Designing a nanobody against a DUF4864 protein

A site that mixes oily side chains, charged groups and strand backbone poses a chemical problem: a binder has to suit all three while displacing the water around them. Here that site spans helices and strands of a DUF4864 domain-containing protein from Nitrobacteraceae, and the binder is a 124-residue nanobody.

Target sequence: MIPCWPRFRSIVTAAGLLLISAMRPASALDMPSPFVQEVLIKSILVSLNDAVAANNFTVFHAKISKPFRDQFPPDKLKTIFKDLVDKHAVFDAVVAKPIVLDEDAKVDDKGVLRLKGHFDTTPKQVKYQLGFIPSDGAWKLSGISIDIE

Starting nanobody: QVQLQESGGGLVQAGDSLRLSCAASGRTFSRYTMGWFRQAPGKEREFVAGIIAGVDFTHYADFVKGRFTISRDNVKNTVYLQMNSLKPEDTAVYYCAALRGAAFDDGSEVYDYWGQGTQVTVSS

The two are predicted to dock like this:
Amino acid sequence: MIPCWPRFRSIVTAAGLLLISAMRPASALDMPSPFVQEVLIKSILVSLNDAVAANNFTVFHAKISKPFRDQFPPDKLKTIFKDLVDKHAVFDAVVAKPIVLDEDAKVDDKGVLRLKGHFDTTPKQVKYQLGFIPSDGAWKLSGISIDIE
Amino acid sequence: QVQLQESGGGLVQAGDSLRLSCAASGRTFSRYTMGWFRQAPGKEREFVAGIIAGVDFTHYADFVKGRFTISRDNVKNTVYLQMNSLKPEDTAVYYCAALRGAAFDDGSEVYDYWGQGTQVTVSS
């Protein structure tokens, strides 16, 4: 390496710093720790379990990120999860079971935190896929798939 | 498991209509959330339309709302995509996808089962 760049021109620390600063996501949330991931997963599933048990999705709706909240008001969520309601699904036993990851946690190309795994609950396994985006200063639900079988 | 087979693709002119069909194997078809995705050459696969397991709730990507309609026939184990007012930018391979359970997620990675795809080509 030639020592011809002790001046700031070749380093261009101002330009480099400006480019880095301009590309830095404003208020982006860090990848959550495994502990925080567990909280996100279990709290969403318990909230859905309670919504199903009560056939009332108002509290669960509040956990949905702002871009999707208007698209999926509580009455639409009631329709979406009607099969679980009709079957009287109960899956809050997940709180007493360890998470079994089916994939490592990741943030995809669209900035969505993807959490995919299952719980070896009995008599039925609970499989989940969750998407979260930063919303209102927190990770908020942007998508959910649940299969109890 | 479920197996999916798309049909109904072809070459059409701008402004034409096409109806895509997706035949699914299995007696538990109504337990699957079904989606249509598309992929143009050199682009990422993108969500088109979805219909939620167990109910007739449908949702659409913004770019196709109003022109396309998803529907399902649980007797025939078939999901449809009626595509009206087709544009050259609708040219893509269209994929049927299935996910067991209830979901409102439109991400392709949450769908476990995929068809082989059917080509739709819209000429100007």

Residues are numbered sequentially along each chain, without an antibody numbering scheme, and the nanobody's binding loops are called CDR1, CDR2 and CDR3. All structures and outcomes here are computed, and none has been measured.

1. Problem: Does D105V, in CDR3, leave the nanobody binding better or worse than the starting design? Solution: Much worse, by prediction. The aspartate forms a salt bridge with target R114 and rests against target G143, whereas the valine variant cannot be placed reliably. Losing the charge pair is a plausible cause, and D105 stays.

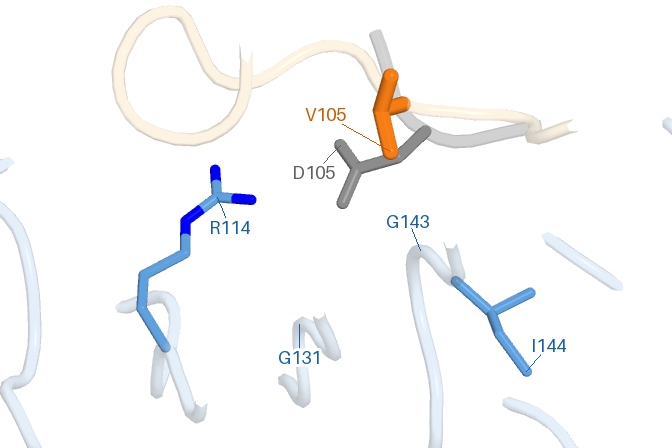
D105V is shown with the old side chain in gray, the new one in orange, and target R114, G131, G143 and I144 in blue. Each close-up shows one of several predicted models, with close polar atoms joined by dashes; only those that persist from model to model count as bonds in the text.

2. Problem: Does R31V, in CDR1, make a better binder? Solution: No, it is predicted to make a far worse one. The arginine sits near target K87, another positive charge, so removing it might seem helpful. Yet with valine no convincing bound arrangement emerges, and the contacts do not explain why.

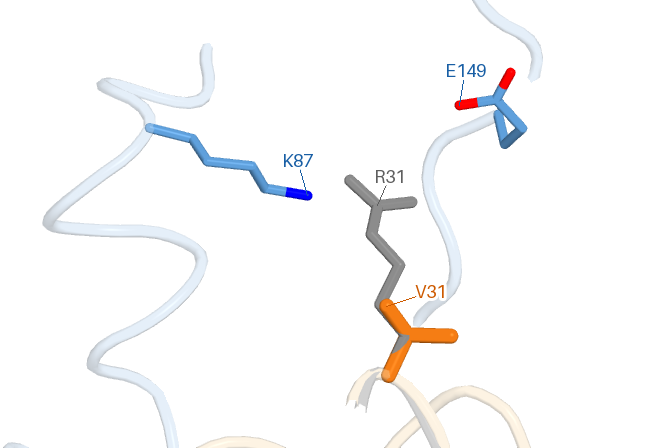
The R31V variant is laid onto the earlier design's pose, beside target K87 and E149.

3. Problem: Is the CDR3 variant A103S a stronger or a weaker binder than the best design so far? Solution: Stronger, as modelled. Alanine simply lies against target S145. Serine keeps that contact and adds hydrogen bonds to target S145 and the backbone of target I144. Its small hydroxyl seems to satisfy polar groups on this strand while needing little extra room. Binder E109 stops touching target R114, but A103S carries forward.

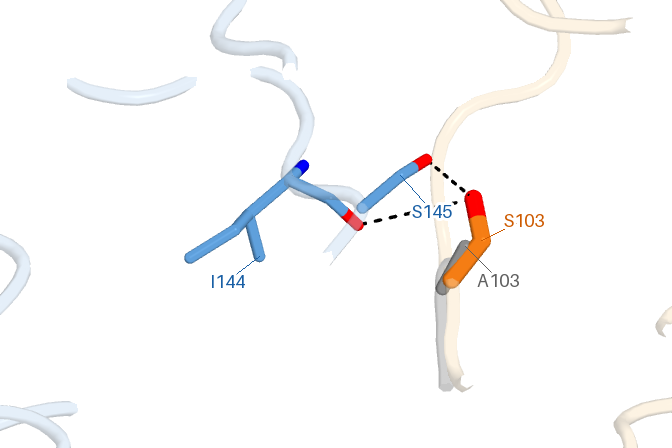
A103S is shown with target I144 and S145.

4. Problem: Is binding better or worse with R31Y in CDR1? Solution: Much worse, in the prediction. Tyrosine meets target D83 in place of arginine's approach to target K87, and the nanobody shifts. Binder F57 trades target T79 and I80 for Q71, while binder R100 loses its packing against target D147. Both uncharged replacements fare badly, suggesting that arginine contributes something its contacts do not reveal.

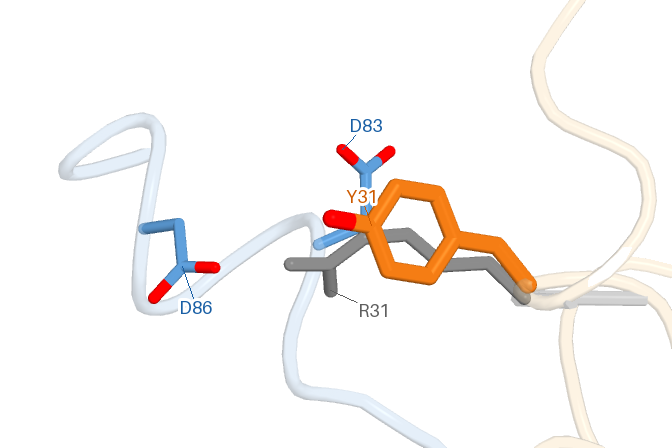
R31Y is shown near target D83 and D86, with the old binder laid onto the new pose.

5. Problem: Does F104W, in CDR3, improve the binder? Solution: Yes, predicted binding improves. Phenylalanine occupies a hydrophobic pocket lined by target I64, F72, L77, F81 and I144. Tryptophan keeps those contacts and the backbone hydrogen bond with target I144, and also reaches target F60, L141 and S142, hydrogen bonding to the S142 backbone. The larger ring probably fills the pocket more fully while giving its NH a partner. F104W joins A103S.

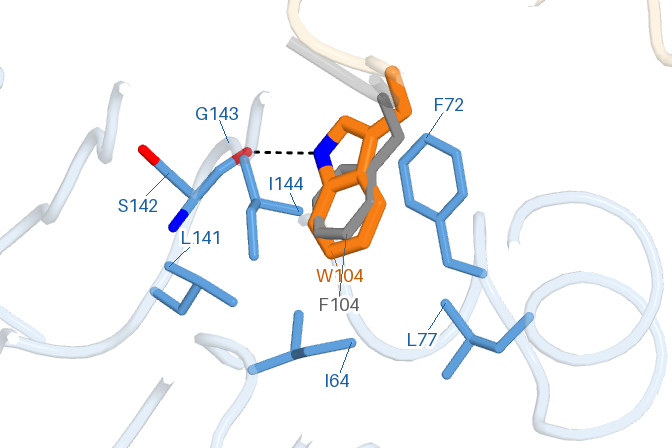
F104W is shown among target I64, F72, L77, L141, S142, G143 and I144.

6. Problem: Which describes W104A, a stronger binder or a weaker one? Solution: A far weaker one, by computation. Alanine gives up tryptophan's pocket contacts and lies against target P67 and F68. The nanobody moves, separating binder A102 from target F81 and binder F57 from target T79 and I80. A methyl group is presumably too small to anchor the loop.

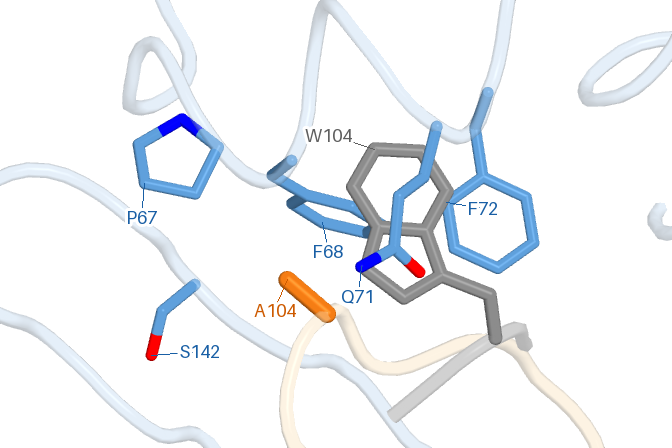
W104A is shown with target P67, F68, Q71, F72 and S142, with the old binder laid onto the new pose.

7. Problem: Does W104S leave binding better or worse than in the best design so far? Solution: The prediction is much worse. Serine hydrogen bonds to the backbone of target S142, as tryptophan does, but ends up against target P67 and F68 in a shifted complex. Hydrogen bonding apparently cannot replace the buried ring.

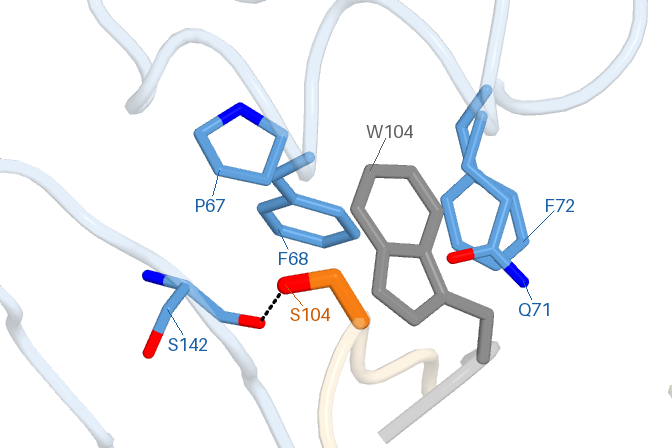
W104S is shown with target P67, F68, Q71, F72 and S142, with the old binder superimposed on the new pose.

8. Problem: Does G101N, in CDR3, make a better binder? Solution: No, a much worse one is expected. Glycine only grazes target I146 and D147. Asparagine hydrogen bonds to the backbone of target I146, but the nanobody shifts, and binder A102 loses both its own backbone bond to that residue and its contact with target F81. Glycine may allow a loop shape that keeps its neighbor aligned with the target strand.

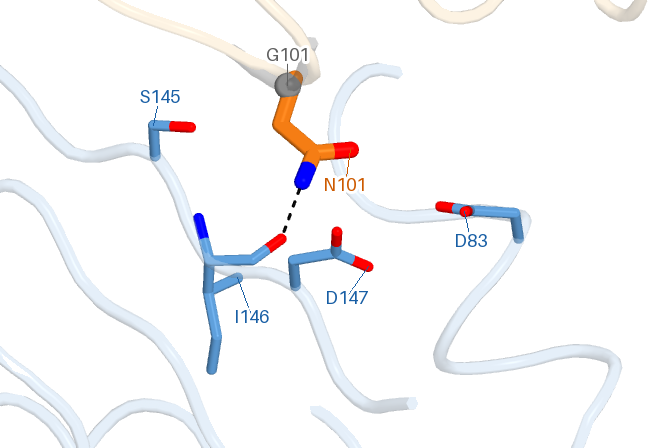
G101N is shown with target D83, S145, I146 and D147, with the old binder laid onto the new pose.

9. Problem: Is W104Y stronger or weaker than the best design so far? Solution: Weaker in the model, though the drop is smaller than with alanine or serine. Tyrosine keeps the backbone bond with target I144 and touches target F68 and F72, but loses most of tryptophan's pocket contacts. Binder S103 also loses its bond to target I144. Tyrosine's hydroxyl may be awkward to bury in such oily surroundings.

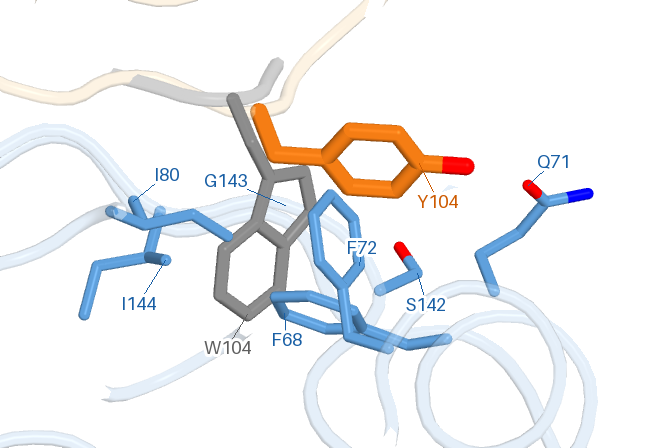
W104Y is shown among target F68, Q71, F72, I80, S142, G143 and I144.

10. Problem: Does the nanobody bind better or worse with S103R? Solution: Far worse, by prediction. Serine hydrogen bonds to target I144 and S145, while the arginine variant has no trustworthy placement on the target. Since alanine and serine both fit, arginine is probably too bulky this close to the strand, although its charge could also matter.

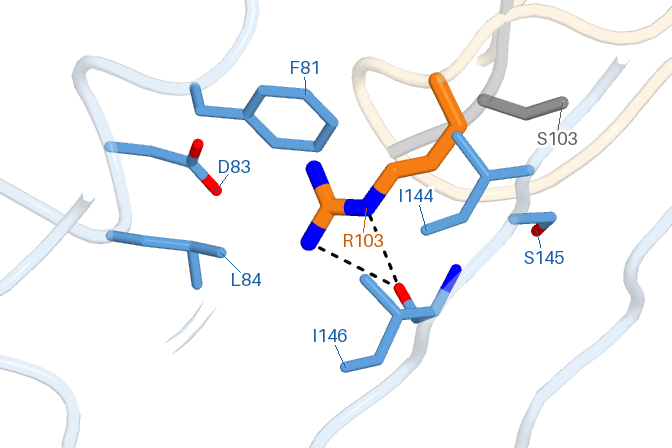
S103R is shown with target F81, D83, L84, I144, S145 and I146.

11. Problem: Does G54K, in CDR2, make a better binder? Solution: Yes, according to the prediction. Glycine has no consistent contact, whereas lysine lies against target D83. Binder V55 also gains contact with target I80, and binder H59 with target F72. The added packing, perhaps helped by the aspartate's opposite charge, seems to outweigh having the positive target K87 nearby. G54K is kept alongside A103S and F104W.

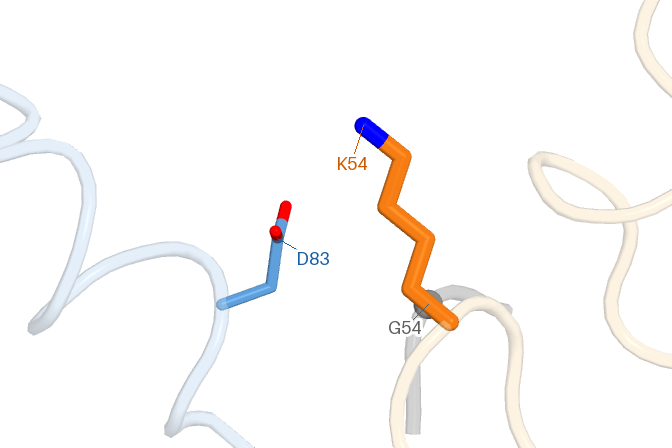
G54K is shown beside target D83.

12. Problem: With K54 now in the binder, is W104A stronger or weaker than the best design so far? Solution: Far weaker, as computed. As in round 6, alanine exchanges the pocket for target P67 and F68. The nanobody shifts, and binder K54 comes away from target D83. The CDR2 gain appears to depend on CDR3 staying anchored.

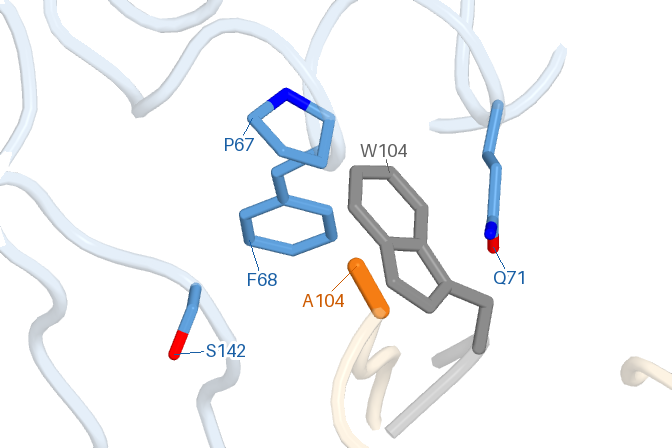
W104A is shown with target P67, F68, Q71 and S142, with the old binder laid onto the new pose.

13. Problem: Does I52L, in CDR2, leave binding better or worse? Solution: Much worse, in the model. Both side chains touch target I80, but with leucine, binder V55 loses target I80 and binder H59 loses target F72. Moving the side chain's branch point may disturb how the neighboring residues sit.

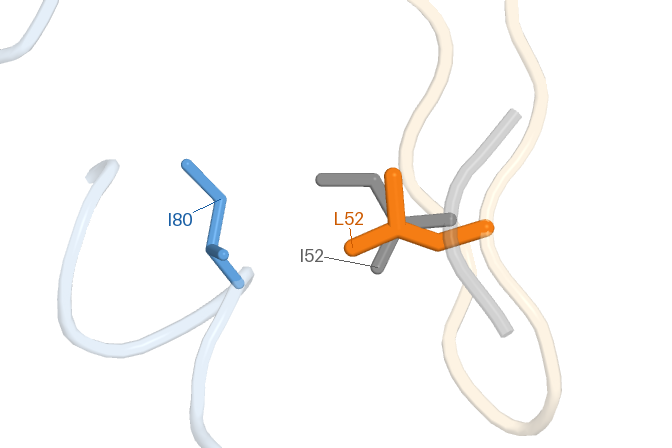
I52L is shown beside target I80.

14. Problem: Does L99K, in CDR3, improve the binder? Solution: No, predicted binding is far worse. Leucine now only brushes target S145, and lysine makes fuller contact with it. However, binder R100 loses its packing against target D147, binder V55 moves from target I80 to T79, and binder H59 leaves target F72. Leucine may support the loops in a way that a charged side chain cannot.

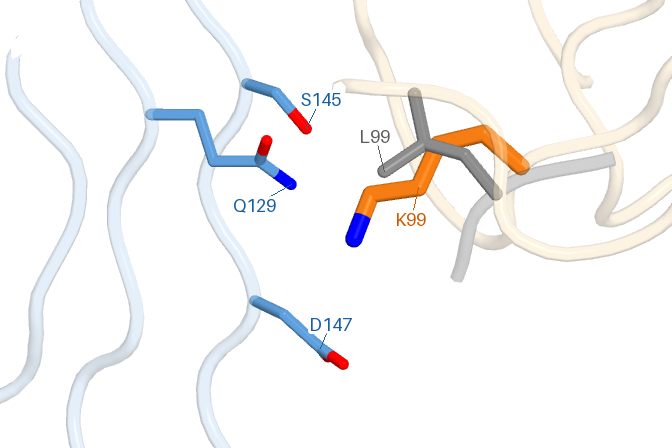
L99K is shown with target Q129, S145 and D147.

15. Problem: Which describes the CDR2 variant I52M, a stronger binder or a weaker one? Solution: A much weaker one, by prediction. Methionine retains isoleucine's contact with target I80, yet binder V55 and H59 lose the same contacts as in round 13. Both replacements are hydrophobic, so isoleucine's particular shape, branched close to the backbone, is probably what matters.

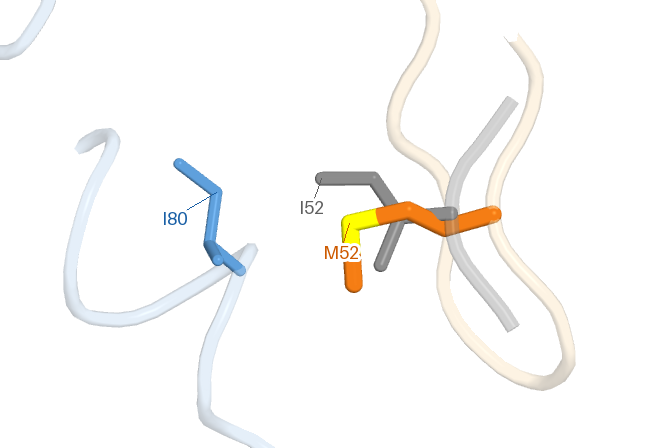
I52M is shown beside target I80.

The best design overall comes from round 11 and carries G54K, A103S and F104W. It is predicted to bind far better than the start, and its interface is modelled with confidence.

Final nanobody: QVQLQESGGGLVQAGDSLRLSCAASGRTFSRYTMGWFRQAPGKEREFVAGIIAKVDFTHYADFVKGRFTISRDNVKNTVYLQMNSLKPEDTAVYYCAALRGASWDDGSEVYDYWGQGTQVTVSS

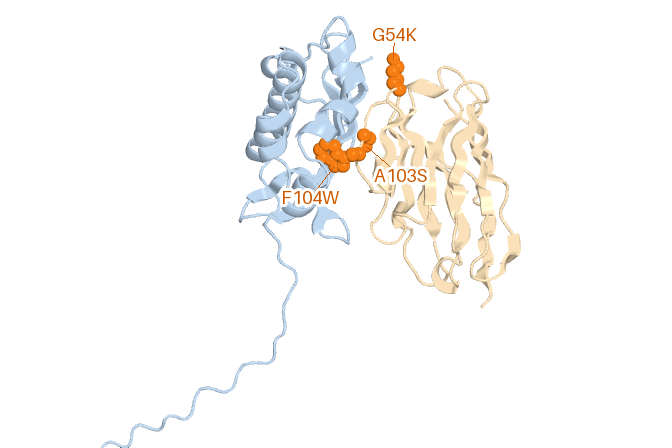
The whole final complex is shown with the target in pale blue, the binder in pale orange and the side chains that differ from the start as orange spheres.

What does this target want from a binder? The predictions favor a CDR3 that pairs its backbone with target I144 and I146 and fills the adjacent hydrophobic pocket with tryptophan at binder position 104. Around that anchor, they favor a small hydrogen-bonding serine at 103, glycine at 101, leucine at 99 and a negative charge at 105 facing target R114. In CDR2 they favor isoleucine at 52 against target I80 and lysine at 54 against target D83. Binder F57 on the target's helices and binder R100, paired with target D147 and E149, also contribute contacts, though neither is tested by an edit.

The predictions argue against small residues or tyrosine at binder position 104, arginine at 103, and even similar hydrophobic substitutes at 52. They also discourage replacing binder R31 merely because a like charge is nearby, or gaining a local contact at 99 or 101 at the expense of the surrounding interface.